# A nanobody interface with a Microbulbifer STAS/SEC14 domain-containing protein

The starting design was a 118-residue nanobody (VHH) that sat against a helical face of its target, a STAS/SEC14 domain-containing protein from Microbulbifer. All structures and binding effects described here were computed, and none was measured. Residues are numbered sequentially along each chain, not by an antibody scheme.

Target sequence: MGFQIRFNSAVRTVSAIFFDRVELADKIASARQVAEKYGHLNPLSILVDVRNADIDMTIEERRQFGAFAAHLPGLSHARIAVLHAADRNANVVINSTAQSEGMHIVEFVSEQAALNWLRSADTSDVPAGH

Starting nanobody sequence: EVKLVESGGGLVQPGGSLRLSCAASGFTGRILLMGWYRQTPGKQRDLVADILNSGVAIYGDSVKGRFTISRDNTKNTVYLQMNSLKPEDTAVYYCAAFLIGRLSRWYWGQGTQVTVSS

Co-folded model of the target and the binder:
């Protein structure tokens, strides 16, 4: 099983960290765990870290998971930052499928940029996008 | 019309066993997974078990080690073997399937009552 779910209460951010071989069942199990434990949070901010993951899924499986995640109660309302390696976006088919189904996902190569984006919804005295 | 039909519910004593069945029909897409959820009055539906086409199963924490989900892919049927039943397992059990197709979505059965009581 190549994932770990952590919660940082100081910034109210769930981290889903993927590593080693990651298959469709691992992705579904991780999504289920986040939805069950943290789906009550609103807003729900999630950092998905795939920098060290070998995602062993076919293109069709990636599309299937993207659609599943976008419709999973407890997960579908989340703001998701996907942190990927600079030279490889292992999650791109998953991300684009979930986005087409209405999920709020943004991709990053910098951990700090990802965290800044996740926190930007909580900064009411700073103009967005400037 | 997509249809999920549950069977096998009923009344059983604590420590007893039941086997639920759910058959899916009427779909034109591909079933990604099928599973079982349960609901007591006034509460949200809780995950009991999912099973993927590969046969990999995912269980809710309260049923691990007691319940076993299995699938017959040739019939698009899933089974839930429920052992060591407790009064806390009393609920309406719903079959669910997530279908991938032109519109990806969840489908739900009508539910079957399981009652665990002396």
């Amino acid at each position: 099983m190549g994932f770990q779910i952590r919660f940082n209460s100081a910034v109210r951010t769930v981290s889903a960290i993927f590593f080693d071989r990651v298959e469709l069942a691992d992705k579904i199990a991780s999504a289920r765990q986040v939805a069950e434990k943290y789906g009550h949070l609103n807003p729900l901010s999630i950092l998905v870290d795939v920098r060290n993951a070998d995602i062993d899924m076919t293109i069709e499986e990636r599309r299937q998971f993207g659609a599943f995640a976008a419709h999973l109660p407890g997960l579908s309302h989340a703001r998701i930052a996907v942190l990927h390696a600079a030279d490889r976006n292992a999650n791109v088919v998953i991300n684009s499928t979930a986005q087409s189904e209405g999920m709020h996902i943004v991709e990053f190569v910098s951990e700090q940029a990802a965290l800044n984006w996740l926190r930007s919804a909580d900064t009411s005295d700073v103009p967005a996008g400037h | 019309e997509v249809k999920l039909v549950e069977s096998g519910g009923g009344l059983v004593q604590p420590g007893g066993s039941l086997r639920l069945s759910c058959a899916a029909s009427g779909f034109t897409g591909r079933i990604l997974l099928m599973g079982w959820y349960r609901q007591t009055p006034g509460k949200q539906r809780d995950l009991v078990a999912d099973i993927l086409n590969s046969g990999v199963a995912i269980y809710g924490d309260s049923v691990k080690g007691r319940f076993t989900i299995s699938r017959d892919n040739t019939k698009n049927t899933v089974y839930l073997q429920m052992n060591s039943l407790k009064p806390e397992d009393t609920a309406v059990y719903y079959c669910a399937a997530f279908l991938i197709g032109r519109l990806s979505r969840w489908y739900w059965g009508q539910g079957t009552q399981v009652t665990v009581s002396s």

The binder's CDR2 covered target Ala25, Ile28 and Ala29, while CDR3 lay over Gln64, Ala67, Phe68 and His71. CDR1 bridged these patches at Ile28 and Phe68. Target Arg32 formed a salt bridge with binder Asp50 and a hydrogen bond with framework Tyr37, and also rested against framework Leu47.

## 1. Positions 33 and 106

The starting design served as the initial lead. Its leucine 33, which contacted target Ile28 and Phe68, was mutated to isoleucine, and tryptophan 106, which met Phe68 and hydrogen-bonded to the His71 backbone, to tyrosine. This variant was predicted to bind far less tightly. No reliable pose emerged, and the two mutations' effects could not be separated.

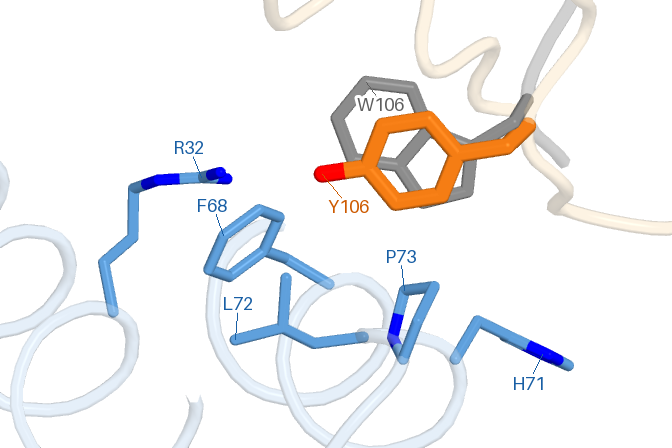
Tryptophan 106 (gray, old) to tyrosine (orange, new), with target residues including Phe68 and His71 in blue. In every panel, a dashed line is a polar contact in that particular model; the text follows the consensus of the predictions, so the two can differ.

## 2. Position 32

Binder leucine 32, which rested against target Phe68, was mutated to isoleucine. Were the binder to take on this mutation, the expected result would be a large loss of binding. The complex could not be modelled with confidence. Because the residues are isomers, shape probably mattered: isoleucine branches closer to the backbone and may have disturbed CDR1 packing.

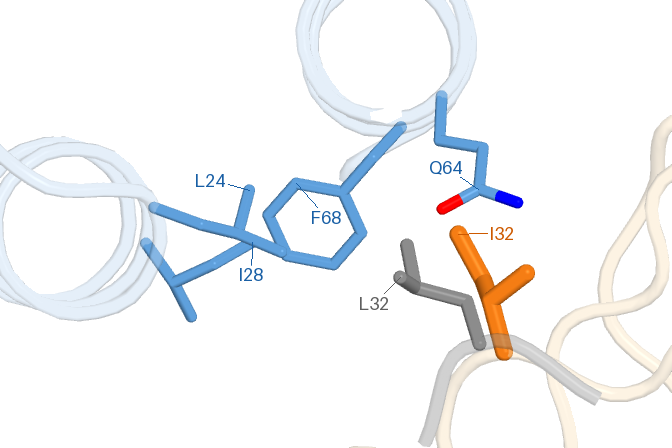
Leucine 32 to isoleucine, with target Leu24, Ile28, Gln64 and Phe68.

## 3. Position 30

Binder arginine 30, which only grazed target Glu60 and Gln64, was mutated to glutamine. So edited, the binder was predicted to bind about as strongly as before, and the current lead was retained. Gln30 formed a hydrogen bond with target Gln64, whose benefit may have been offset by the cost of ordering a flexible side chain.

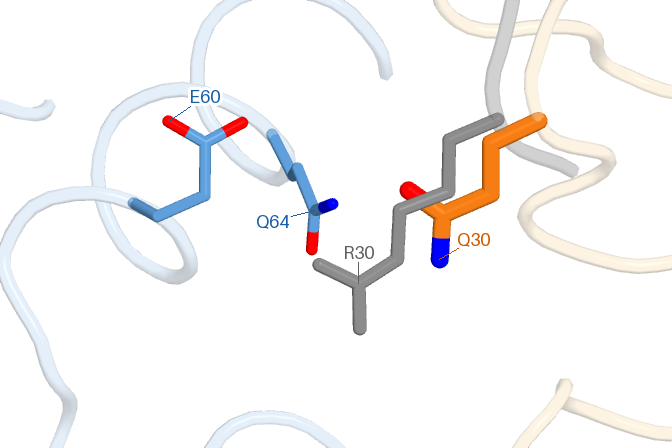
Arginine 30 to glutamine, with target Glu60 and Gln64.

## 4. Positions 32, 33 and 104

This variant combined leucine 32 to isoleucine, leucine 33 to serine and serine 104 to threonine. Both leucines had contacted target Phe68, Leu33 also met Ile28, and Ser104 brushed Ala67 and His71. In the predictions, the variant behaved as a severely compromised binder and had no dependable pose. Isoleucine 32 had already been damaging alone, and serine 33 may have removed further nonpolar packing.

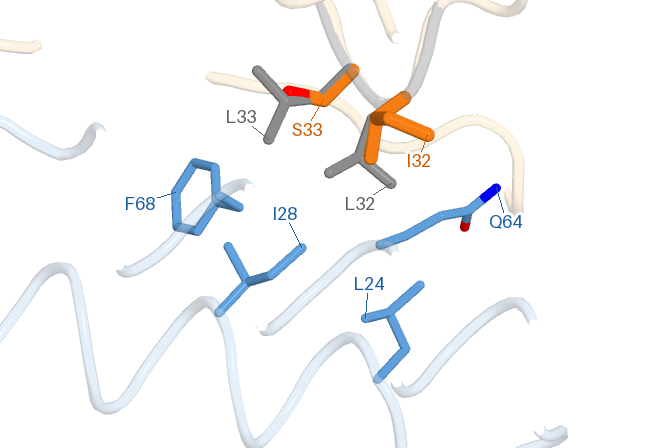
Leucine 32 to isoleucine and leucine 33 to serine, superposed on the earlier design's pose, with target Leu24, Ile28, Gln64 and Phe68.

## 5. Positions 58, 103 and 106

The mutations were isoleucine 58 to phenylalanine, leucine 103 to proline and tryptophan 106 to tyrosine. Ile58 had covered target Ile28 and Ala29, Leu103 had no consistent partner, and Trp106 engaged Phe68 and His71. The resulting nanobody was computed to be a far looser binder than the current lead. Its placement was too uncertain to explain the loss, although proline could have distorted CDR3 and tyrosine could have weakened its anchoring.

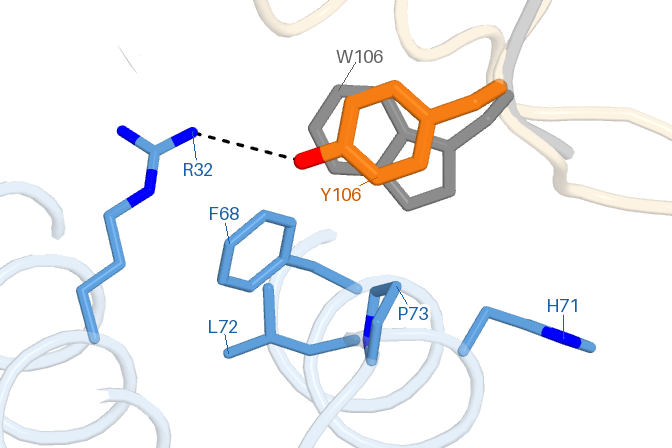
Tryptophan 106 to tyrosine, with target Arg32, Phe68, His71, Leu72 and Pro73.

## 6. Positions 56, 58 and 100

This variant carried valine 56 to threonine, isoleucine 58 to phenylalanine and isoleucine 100 to valine. On the target, Val56 had contacted Ala25, Ile58 had met Ile28 and Ala29, and Ile100 had touched Gln64. Taken as a whole, the variant was predicted to bind more tightly, and it became the current lead.

Phe58 spanned target Ala25, Ile28 and Ala29, Thr56 only skimmed Ala25, and Val100 stayed against Gln64. The broad aromatic ring plausibly suited the shallow surface left by small alanine side chains, but its contribution was not isolated. Its presence here suggested that phenylalanine alone did not explain the loss in variant 5.

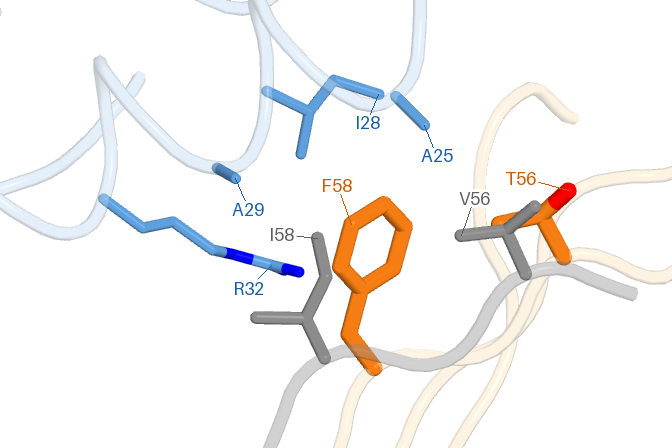
Isoleucine 58 to phenylalanine and valine 56 to threonine, with target Ala25, Ile28, Ala29 and Arg32.

## 7. Position 30

Binder arginine 30, still in marginal contact with target Glu60 and Gln64, was mutated to serine. The computed result was an improvement in binding, and the mutation was carried forward. Ser30 hydrogen-bonded to target Gln64. Glutamine had also done so without benefit in the earlier background, so the advantage may have come from making the bond with a shorter, less flexible side chain.

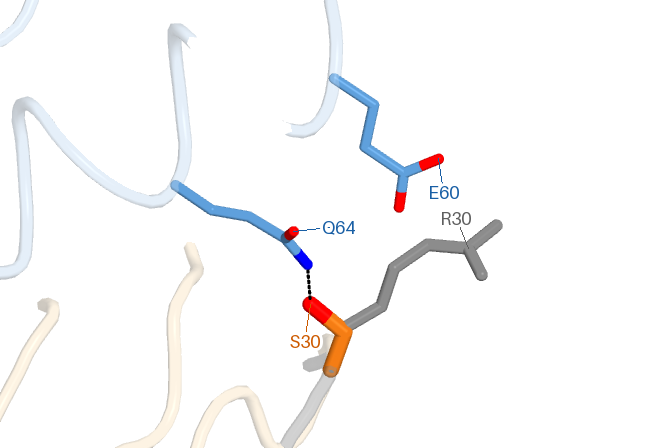
Arginine 30 to serine, with target Glu60 and Gln64.

## 8. Positions 99 and 105

In CDR3, leucine 99 was mutated to isoleucine and arginine 105 to glycine. Neither original residue had a persistent target contact. With these mutations, the binder was expected to bind more strongly, and it became the current lead. Ile99 remained outside the interface and Gly105 merely brushed target His71, so direct contacts did not explain the gain. The loop may have settled into a more favorable conformation.

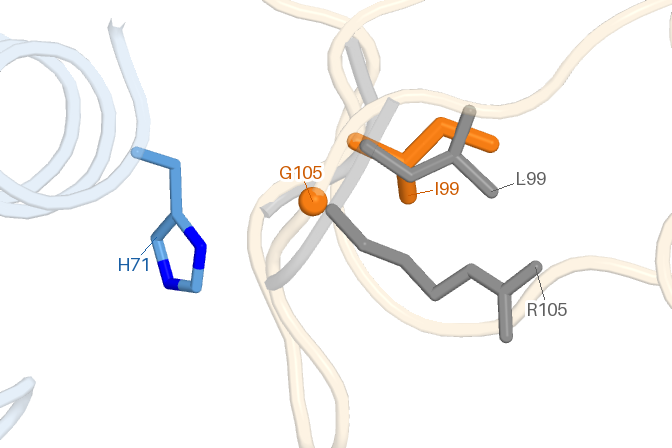
Arginine 105 to glycine and leucine 99 to isoleucine, with target His71.

## 9. Positions 30 and 104

Binder serine 30, hydrogen-bonded to target Gln64, was mutated to isoleucine, and serine 104, whose backbone now bonded to target His71, to glycine. The variant behaved in the calculations as a weaker binder and was set aside.

Both hydrogen bonds disappeared. Binder Leu32, Leu33 and Val100 also lost packing against target Phe68, Ile28 and Ala67, respectively, although binder Trp106 gained packing and a hydrogen bond with His71. Isoleucine lacks serine's hydroxyl and glycine may have loosened CDR3, so either could have contributed.

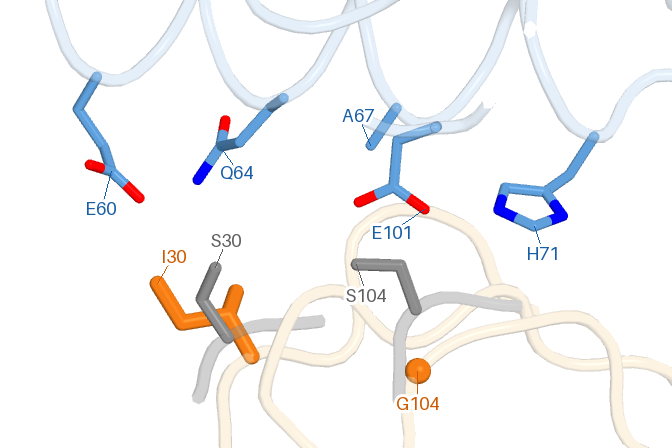
Serine 30 to isoleucine and serine 104 to glycine, with target residues including Gln64 and His71.

## 10. Positions 52, 98 and 104

The mutations were leucine 52 to isoleucine, phenylalanine 98 to histidine and serine 104 to aspartate. Leu52 had covered target Leu24, Ala25 and Ile28, Phe98 had lain against Ala67, Phe68 and His71, and the Ser104 backbone had bonded to His71. The outcome was a predicted binder far looser than the current lead.

Ile52 retained only target Leu24, and His98 lost His71. Asp104 gave up the backbone bond and pressed against target Glu101. Repulsion between these carboxylates and reduced packing were both plausible causes.

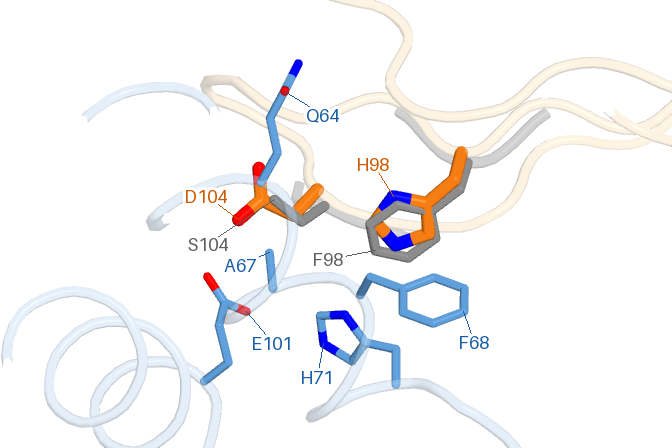
Phenylalanine 98 to histidine and serine 104 to aspartate, with target residues including Phe68, His71 and Glu101.

## 11. Positions 52 and 100

Binder leucine 52, seated on target Leu24, Ala25 and Ile28, was mutated to tyrosine, and valine 100, against target Gln64 and Ala67, to asparagine. Taken together, these mutations were predicted to make binding far weaker than in the current lead. No trustworthy pose was obtained. Tyrosine may have been too bulky, or asparagine too polar for its site.

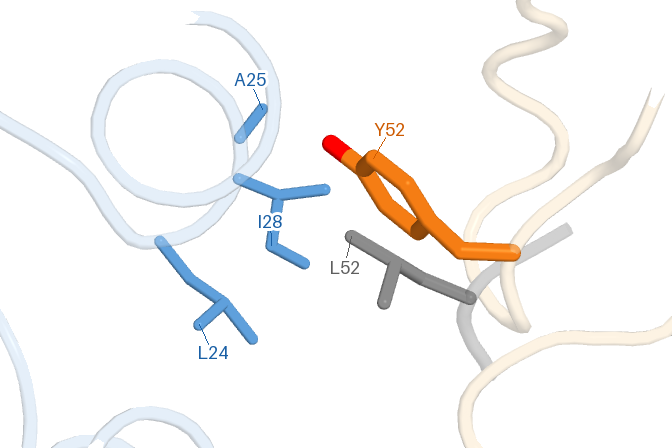
Leucine 52 to tyrosine, with target Leu24, Ala25 and Ile28.

## 12. Position 33

Binder leucine 33, which bridged target Ile28 and Phe68, was mutated to asparagine. Were the current lead to adopt this mutation, a large loss of binding would be expected. Asn33 lost target Ile28 and made only glancing contact with Arg32 and Phe68. A polar amide was probably a poor substitute for leucine against this hydrophobic patch.

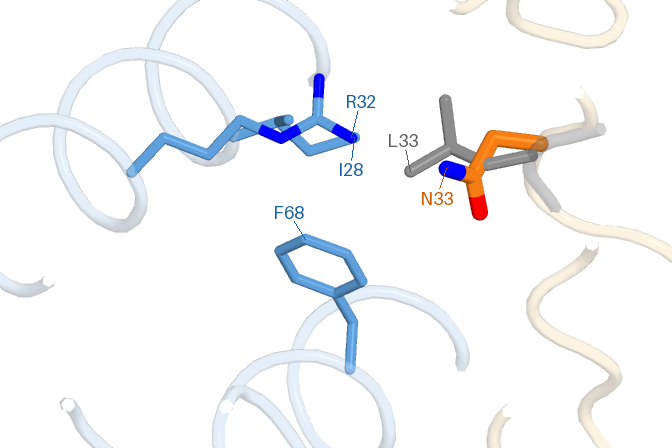
Leucine 33 to asparagine, with target Ile28, Arg32 and Phe68.

## 13. Positions 58, 103 and 106

This variant combined phenylalanine 58 to leucine, leucine 103 to isoleucine and tryptophan 106 to tyrosine. In the current lead, Phe58 covered target Ala25 and Ile28, Leu103 had no stable contact, and Trp106 met Phe68. So mutated, the binder was predicted to bind far less strongly.

Leu58 only grazed target Ile28 and Arg32, and Ile103 remained unengaged. Tyr106 hydrogen-bonded to target Arg32 and contacted Phe68 and Pro73, but binder Leu33 lost Phe68 and Ser104 lost its bond to His71. The new interactions apparently did not make up for those lost.

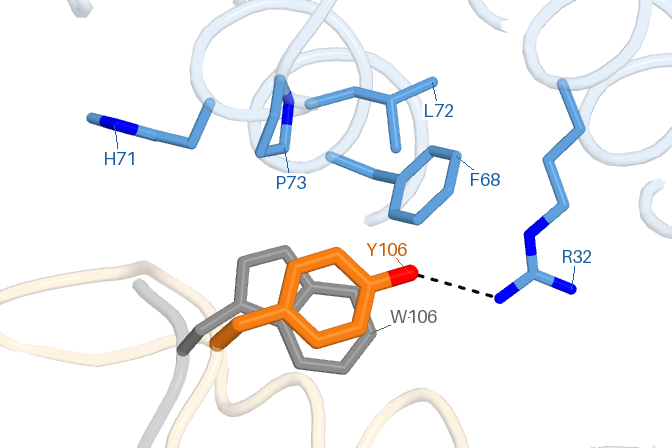
Tryptophan 106 to tyrosine, with target residues including Arg32, Phe68 and Pro73.

## 14. Positions 58 and 106

Binder phenylalanine 58, on target Ala25 and Ile28, was returned to isoleucine, and tryptophan 106, on target Phe68, was mutated to tyrosine. The modelled variant behaved as a much poorer binder than the current lead.

Ile58 scarcely reached target Ile28 and Arg32. Tyr106 kept Phe68 and again bonded to Arg32, while binder Tyr37, Leu33 and Ser104 lost interactions with Arg32, Phe68 and His71, respectively. Shrinking both aromatic residues probably unsettled the wider interface, even with position 103 unchanged.

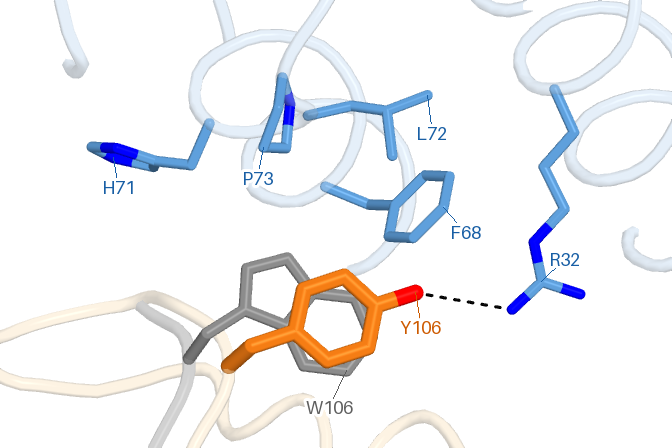
Tryptophan 106 to tyrosine, with target residues including Arg32, Phe68 and His71.

## 15. Positions 30, 58 and 98

The mutations were serine 30 to arginine, phenylalanine 58 to leucine and phenylalanine 98 to leucine. Ser30 had bonded to target Gln64, Phe58 had covered Ala25 and Ile28, and Phe98 had contacted Ala67, Phe68 and His71. The resulting nanobody was predicted to be a far looser binder than the current lead. It could not be placed reliably, so attributing this to the missing rings or hydroxyl remained conjecture.

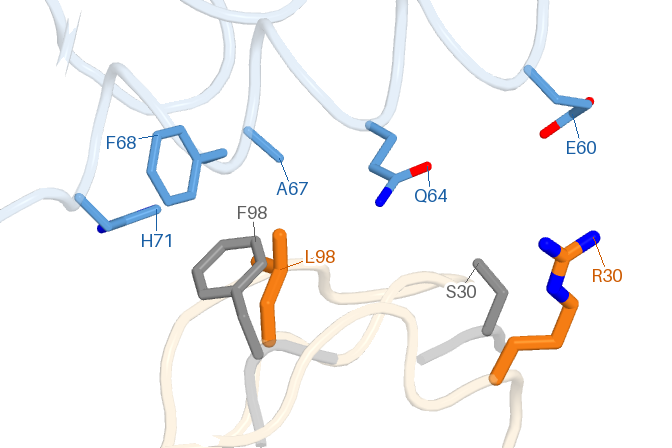
Phenylalanine 98 to leucine and serine 30 to arginine, with target residues including Gln64, Phe68 and His71.

## The final design and the target's preferences

Variant 8 was the best overall and was predicted to bind far better than the starting design. It carried Ser30, Thr56, Phe58, Ile99, Val100 and Gly105.

Final nanobody sequence: EVKLVESGGGLVQPGGSLRLSCAASGFTGSILLMGWYRQTPGKQRDLVADILNSGTAFYGDSVKGRFTISRDNTKNTVYLQMNSLKPEDTAVYYCAAFIVGRLSGWYWGQGTQVTVSS

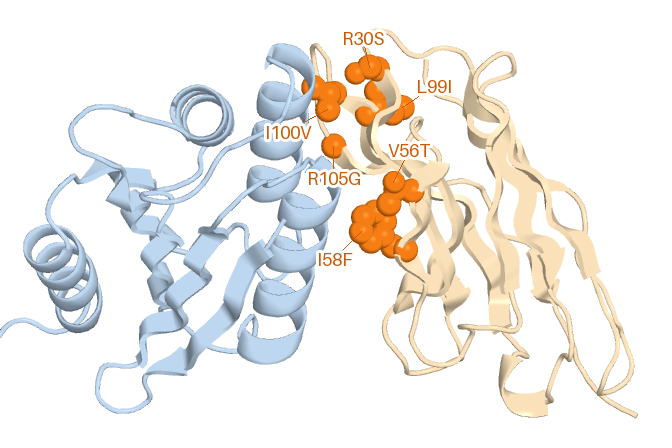
The final complex, with the target in pale blue, the binder in pale orange and side chains that differ from the start as orange spheres.

The predictions favored a closely fitted hydrophobic surface around target Ile28 and Phe68. The binder supplied it with leucines at 32, 33 and 52, phenylalanines at 58 and 98, valine at 100 and tryptophan at 106. Single mutations supported the preferences at 32 and 33, whereas the others were inferred from combinations. Around this core, the favored design bonded to target Gln64 through a short polar side chain at 30 and to His71 through the Ser104 backbone. Binder Tyr37 and Asp50 held target Arg32, although neither was varied.

The predictions argued most directly against isoleucine at 32 and a polar residue at 33. With less certainty, they also disfavored smaller side chains at the aromatic positions, a change of shape at 52, and a negative charge at 104 beside target Glu101.